Substitutions in a minibinder against a bacterial DUF86 domain-containing protein

The target is a bacterial DUF86 domain-containing protein.

Target sequence: MIRRRLQKLGEHLDILRKTQQYSRSEFVDDPHLYGSAERFLQLSIEAINDVASHVAVDENLGAAERAQDLPHIFESEGLIGGELRDQWADMIGFRNVLVHDYIDIDRTIVHDAIQNRLGEIERLRSVFARYL

Starting binder, the first baseline: SVLATIGRLIIRANKVDDLELKDELVNILGLLGHILRSSGSISKKQLAFLRSKKDALAAYRSDSPEGEALRKEAVAFLESVFAEAERQNAASQ

Every structure and outcome here is computed, and none has been confirmed by experiment.

1. Problem: Following p.Lys22Asp and p.Leu29Lys, how does the binder compare with the baseline? Solution: It is predicted to bind far worse, and the baseline stays. Both sites lie in binder helix 2. Lys22 rests against target Gln68 and forms a salt bridge with Asp69, while Leu29 has no lasting target contact. The variant cannot be placed reliably. An aspartate facing Asp69 would turn attraction into repulsion, though neither substitution is tested alone.

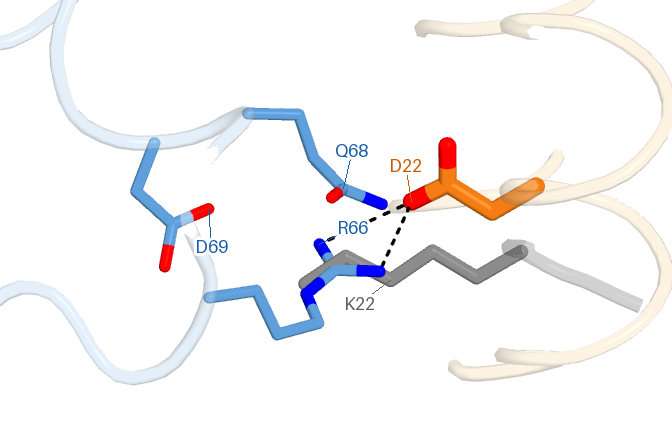
Close-up of p.Lys22Asp, with the old side chain gray, the new one orange and target Arg66, Gln68 and Asp69 blue. In every panel, a dashed line is a polar contact in that particular model; only those that persist from model to model count as bonds in the text.

2. Problem: True or false: p.Leu31Ala with p.Arg37Gln strengthens binding. Solution: False; predicted binding gets much weaker. In baseline helix 2, Leu31 meets the target's hydrophobic Val97 and Ile109. Arg37 pairs with target Asp90 and lies against Gln87 and the like-charged Arg117. No dependable complex emerges after the change, perhaps because it removes both nonpolar bulk and a salt bridge.

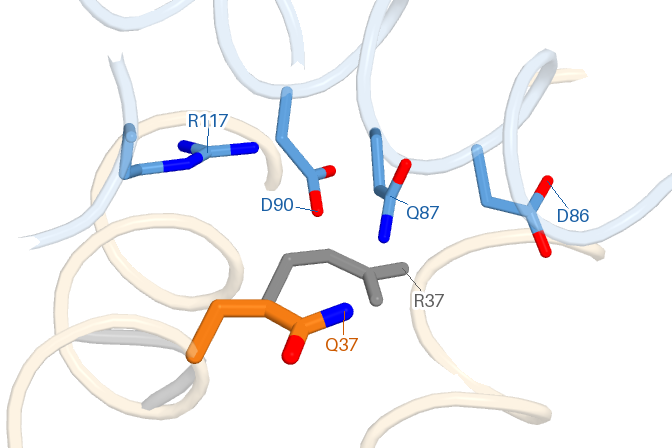
p.Arg37Gln, overlaid on the earlier pose, with target Asp86, Gln87, Asp90 and Arg117.

3. Problem: Do p.Gly30His and p.Ile35Leu leave the target bound more firmly than the baseline does? Solution: No, far less firmly, by prediction. On binder helix 2, Gly30 just grazes target Asp90, Gly93 and Phe94, and Ile35 contacts Ile109. The variant's position is uncertain. Histidine may not fit where glycine lets the helices approach closely, although leucine's different branching could also matter.

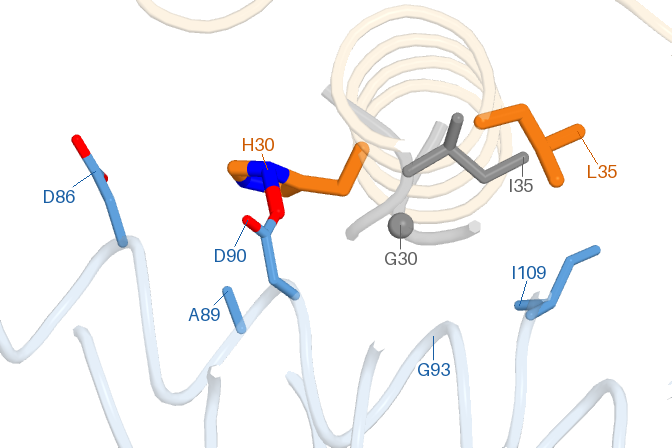
p.Gly30His and p.Ile35Leu with target Asp86, Ala89, Asp90, Gly93 and Ile109.

4. Problem: What is the expected binding outcome of p.His34Ile? Solution: It is likely much impaired relative to the baseline. His34, in binder helix 2, sits against target Phe94 and Ala113 and hydrogen-bonds to Arg117 and the backbone of Ile109. Isolated here, isoleucine gives no trustworthy binding arrangement. Its branched side chain may be a poor match for a space that accepts a flat ring.

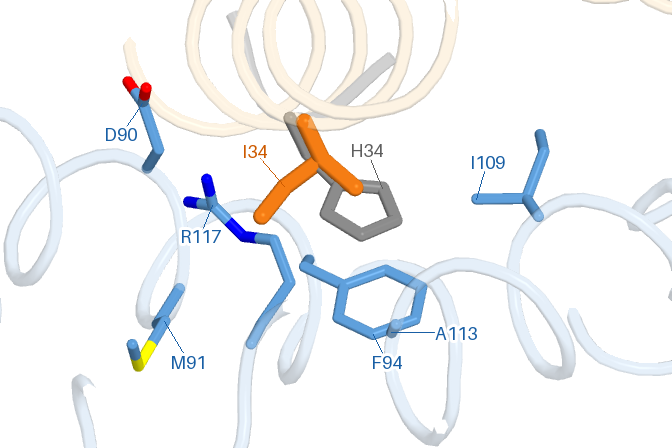
p.His34Ile with target Asp90, Met91, Phe94, Ile109, Ala113 and Arg117.

5. Problem: Does the p.Ile11Pro, p.Leu29Ile variant show enhanced affinity over the baseline? Solution: No, predicted affinity is greatly diminished. Ile11, in binder helix 1, only brushes target Arg85; proline contacts His72 instead. Position 29 still has no stable partner. Binder Ile10 gains target Ala89, but Lys22 and Asp23 lose their hold on target Gln68, and Leu31 loses target Ile109. Proline lacks the backbone hydrogen a helix needs, so distortion may contribute.

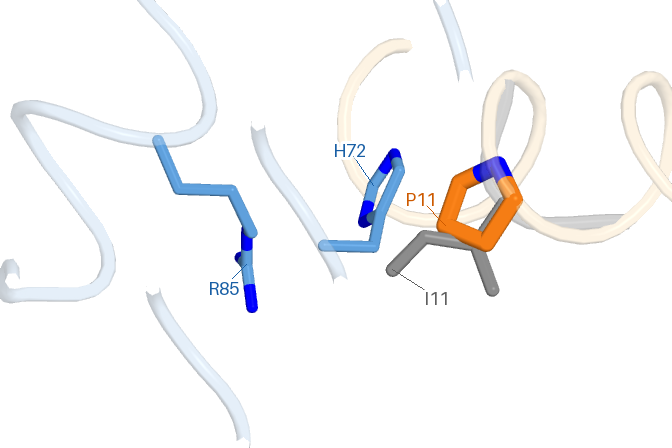
p.Ile11Pro with target His72 and Arg85.

6. Problem: How does the binder compare with the baseline after p.Arg37Met? Solution: It is expected to bind far worse. Methionine keeps a long, flexible side chain but cannot reproduce arginine's salt bridge with target Asp90, and the complex is no longer convincingly modelled. This lone substitution suggests that arginine's charged tip matters, despite the target's positive Arg117 nearby.

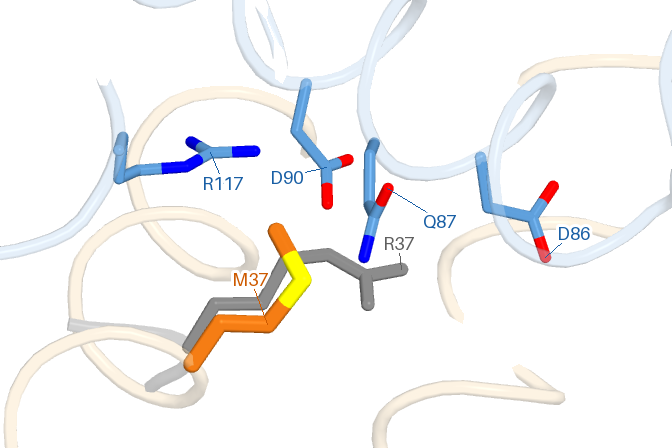
p.Arg37Met, overlaid on the earlier pose, with target Asp86, Gln87, Asp90 and Arg117.

7. Problem: True or false: p.Leu31Asp with p.Arg37His strengthens binding. Solution: False; modelled binding weakens sharply. The binder has no reliable placement, so the explanation is inferred from the baseline. Aspartate would bring a charge to the target's nonpolar Val97 and Ile109. Histidine, shorter than arginine and mostly neutral, would be a poor partner for target Asp90.

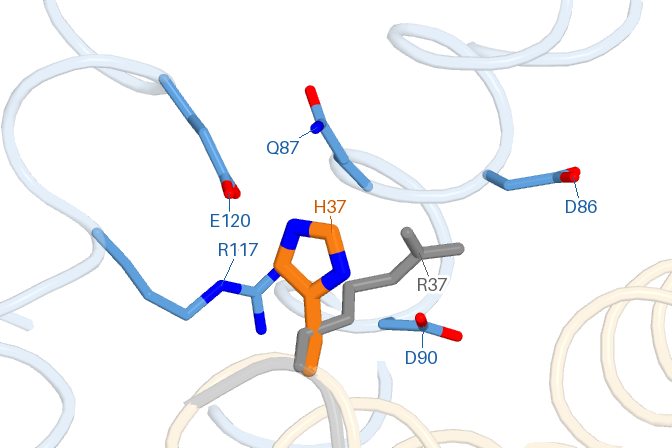
p.Arg37His, overlaid on the earlier pose, with target Asp86, Gln87, Asp90, Arg117 and Glu120.

8. Problem: Is the target held more firmly with p.Leu19Trp and p.Asn27Val than with the baseline? Solution: No, the prediction is a much looser hold. In binder helix 2, Leu19 skims target Arg66, while Asn27 touches and hydrogen-bonds to Asn96. How the variant sits is unresolved. Valine cannot make that side-chain bond, and tryptophan may be awkwardly large; their effects cannot be separated.

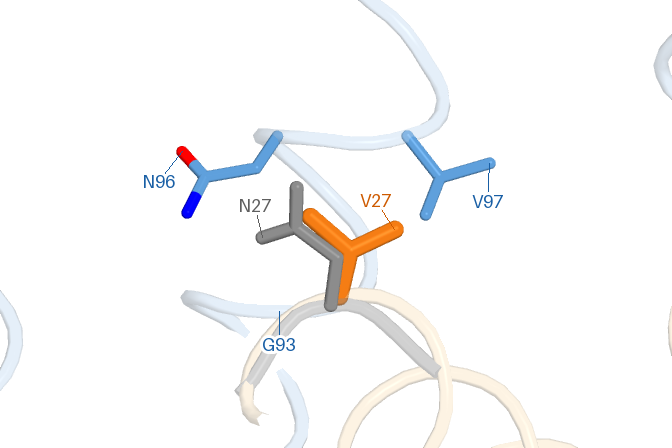
p.Asn27Val, overlaid on the earlier pose, with target Gly93, Asn96 and Val97.

9. Problem: Report the expected outcome of p.Asn14Met with p.Lys45Met. Solution: Binding is likely far below the baseline's. Asn14, in binder helix 1, contacts target Gln68 and hydrogen-bonds to its backbone. Lys45, in helix 3, lies against the target's loop residue Asp106. The variant yields no credible complex, possibly because methionine offers neither asparagine's hydrogen bond nor lysine's charge beside an acid.

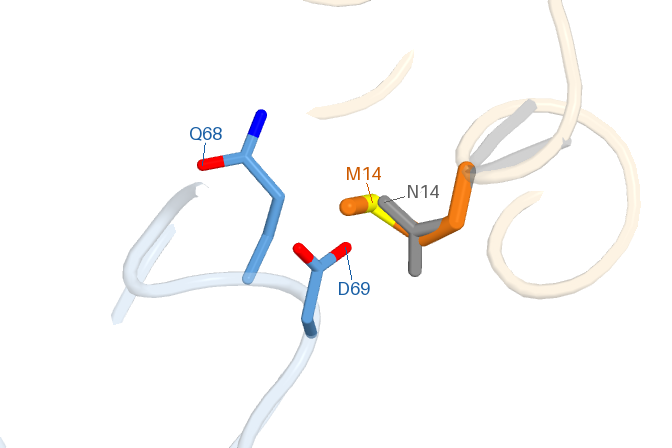
p.Asn14Met, overlaid on the earlier pose, with target Gln68 and Asp69.

10. Problem: Does the p.Ile6Leu, p.Leu19Phe variant show enhanced affinity? Solution: No, computed affinity is diminished. Position 6, in binder helix 1, has no persistent target contact either way. Phe19 settles against target Arg66, which leucine only skims, but binder Asn14 loses its hydrogen bond to the backbone of target Gln68. The added contact may not repay that loss.

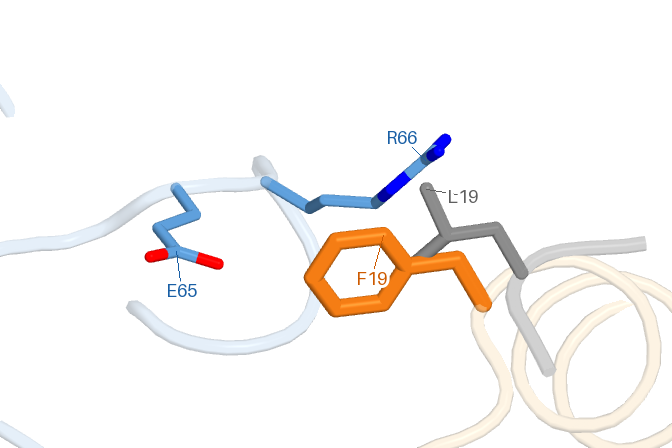
p.Leu19Phe with target Glu65 and Arg66.

11. Problem: Following p.Ile11Arg and p.Ser38Ala, how does the binder compare with the baseline? Solution: It is predicted to bind far better and becomes the new baseline. Where Ile11 only brushes target Arg85, Arg11 lies along it despite their like charges and forms a salt bridge with Asp86. In helix 2, Ala38 keeps serine's contact with target Asp112 and its backbone hydrogen bond to Asn116, and adds contact with Arg117. The new charge pair and a small, helix-favoring alanine could both help; the credit cannot be divided.

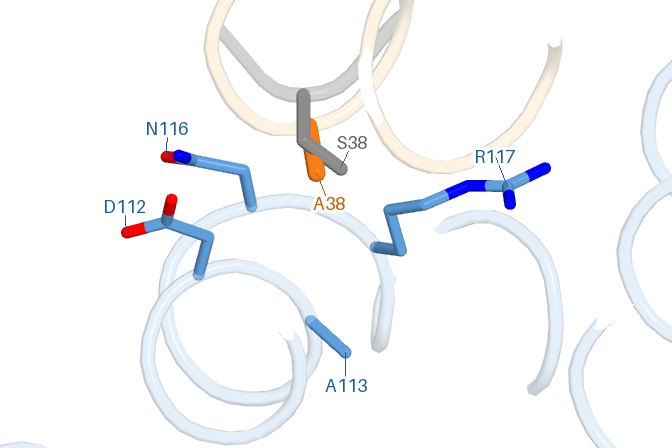
p.Ser38Ala with target Asp112, Ala113, Asn116 and Arg117.

12. Problem: True or false: p.Gly7Asn strengthens binding. Solution: False; predicted binding gets weaker, so design 11 remains the baseline. Gly7, in binder helix 1, hardly reaches target Asp86, whereas asparagine rests against it. Binder Arg37 also gains packing with target Asp90. These added contacts do not explain the decline.

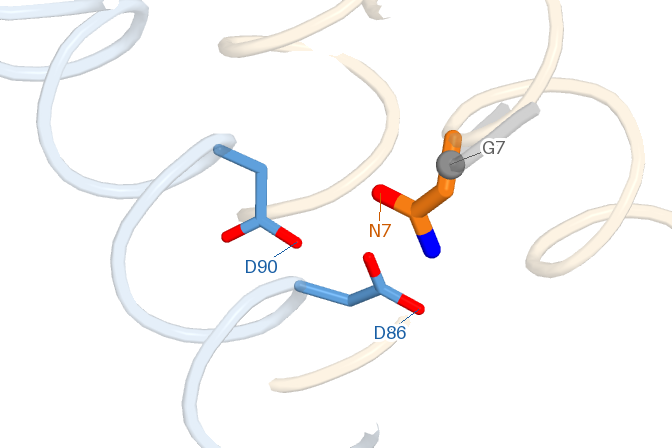
p.Gly7Asn with target Asp86 and Asp90.

13. Problem: Do p.Leu31Tyr and p.Arg37Glu leave the target bound more firmly? Solution: No, the modelled hold is far weaker. In this baseline, binder Arg37 forms salt bridges with both target Glu83 and Asp90, which glutamate would repel. Tyrosine would bring a ring and a hydroxyl toward target Val97 and Ile109. The variant has no well-defined placement. Since replacing Arg37 alone is already damaging, this says little about tyrosine.

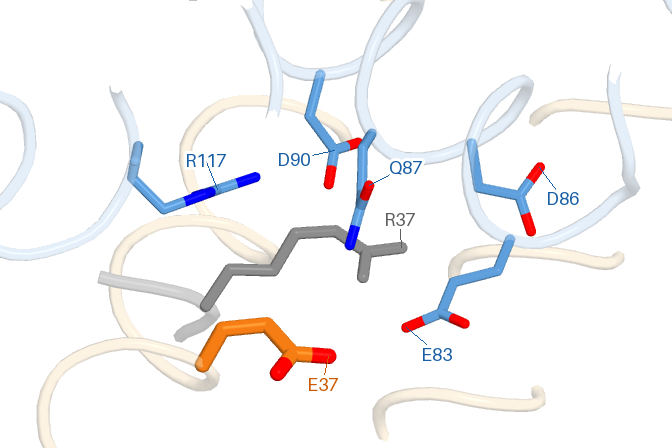
p.Arg37Glu with target Glu83, Asp86, Gln87, Asp90 and Arg117.

14. Problem: What binding outcome is expected for p.His34Phe? Solution: It is likely improved, and this design becomes the baseline. Phenylalanine gives up histidine's side-chain hydrogen bonding, keeps target Phe94 and Ala113, and also presses against Asp90, Met91, Ile109 and Arg117. Its backbone hydrogen-bonds to Arg117. Binder Ser39 gains target Asp112, while Leu31 loses target Ile109. Taken with design 4, this suggests the pocket prefers an aromatic ring, and hydrophobicity alone is insufficient.

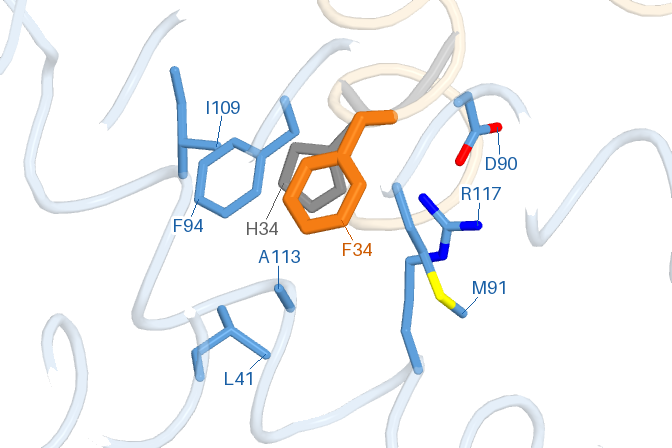
p.His34Phe with target Leu41, Asp90, Met91, Phe94, Ile109, Ala113 and Arg117.

15. Problem: Does the p.Ala38Glu, p.Gln46Tyr variant show enhanced affinity over the baseline? Solution: No, expected affinity falls steeply. Binder Ala38 nestles among target Asp112, Ala113 and Arg117. Gln46, in helix 3, contacts target Asp106 and Ile109 and hydrogen-bonds to Thr108. The variant cannot be positioned with certainty. Glutamate might crowd its site and repel Asp112, while tyrosine may be too bulky near Asp106.

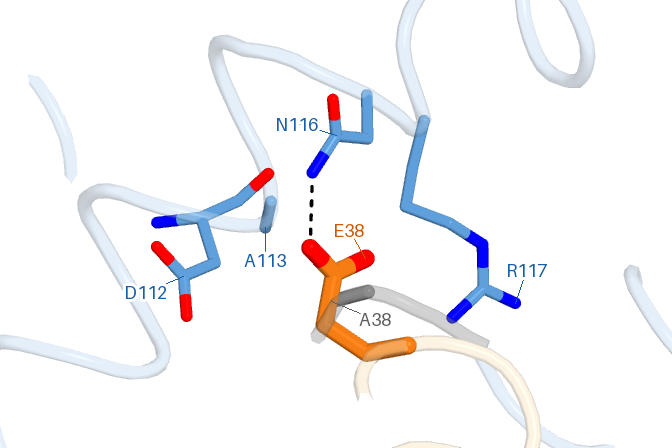
p.Ala38Glu with target Asp112, Ala113, Asn116 and Arg117.

16. Problem: After p.Ala38Pro and p.Phe49Glu, how does the binder compare with the baseline? Solution: It is predicted to bind far worse. Ala38's backbone hydrogen-bonds to target Asn116, and Phe49, in binder helix 3, covers target Val97, Asp101 and Asp104. No dependable arrangement is found for the variant. Proline could distort helix 2, and glutamate would trade a broad ring for a negative charge beside two acids. Either might suffice.

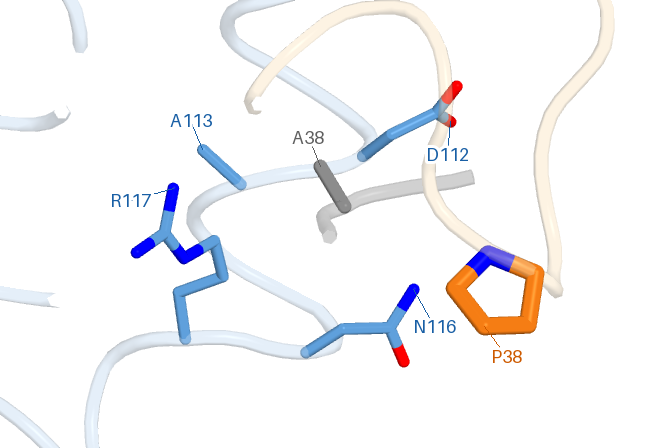
p.Ala38Pro, overlaid on the earlier pose, with target Asp112, Ala113, Asn116 and Arg117.

17. Problem: True or false: p.Leu31Phe with p.Gln46Asn strengthens binding. Solution: True, predicted binding improves, and both are kept. Baseline Leu31 contacts only target Val97; phenylalanine also reaches Phe94 and Ile105. The shorter Asn46 gives up target Ile109 and Thr108 but stays against Asp106 and hydrogen-bonds to its backbone. Binder Ala38 gains target Ile109, Ser43 gains Asp106, and Lys45 bonds to the backbone of Ile103, while Phe34 loses its backbone bond to target Arg117. Fuller hydrophobic packing and a closer fit to the loop may both contribute.

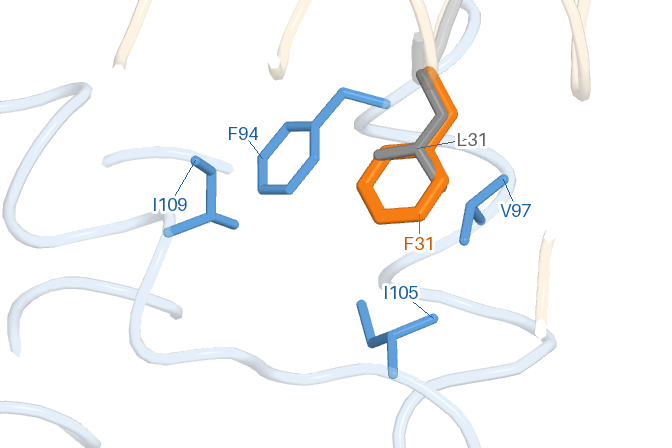
p.Leu31Phe with target Phe94, Val97, Ile105 and Ile109.

Design 17 is the best overall, carrying p.Ile11Arg, p.Leu31Phe, p.His34Phe, p.Ser38Ala and p.Gln46Asn. It is predicted to bind far better than the starting binder, and its interface is modelled with confidence.

Final binder: SVLATIGRLIRRANKVDDLELKDELVNILGFLGFILRASGSISKKNLAFLRSKKDALAAYRSDSPEGEALRKEAVAFLESVFAEAERQNAASQ

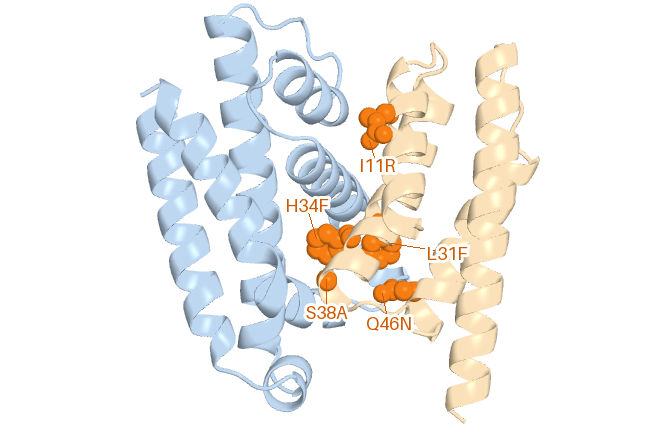
The whole final complex, with the target pale blue, the binder pale orange and side chains that differ from the start as orange spheres.

What does this target want from a binder? The predictions favor a nonpolar center on helix 2. Binder Phe31, Phe34 and Ile35 together cover target Met91, Phe94, Val97, Ile105, Ile109 and Ala113, with Phe49 adjoining from helix 3. The clearest evidence, from single substitutions, supports an aromatic ring at binder position 34 and arginine at 37, facing target Asp90.

Around that center, the favored design matches charges: binder Arg11, Lys22 and Lys53 pair with target Asp86, Asp69 and Asp101, and binder Asp23 with target Arg66. Binder Asn27 hydrogen-bonds to target Asn96, and the polar Ser43, Lys45 and Asn46 engage the target from Ile103 to Asp106. Small residues appear to suit binder positions 7, 30 and 38. Most of these preferences rest on paired substitutions or modelled contacts alone, so they are less certain.

The predictions disfavor replacing binder Arg37 or putting isoleucine at 34. More tentatively, they warn against proline within the binder's helices, acids facing the target's acids or its hydrophobic patch, and added bulk at the edges merely to gain a contact.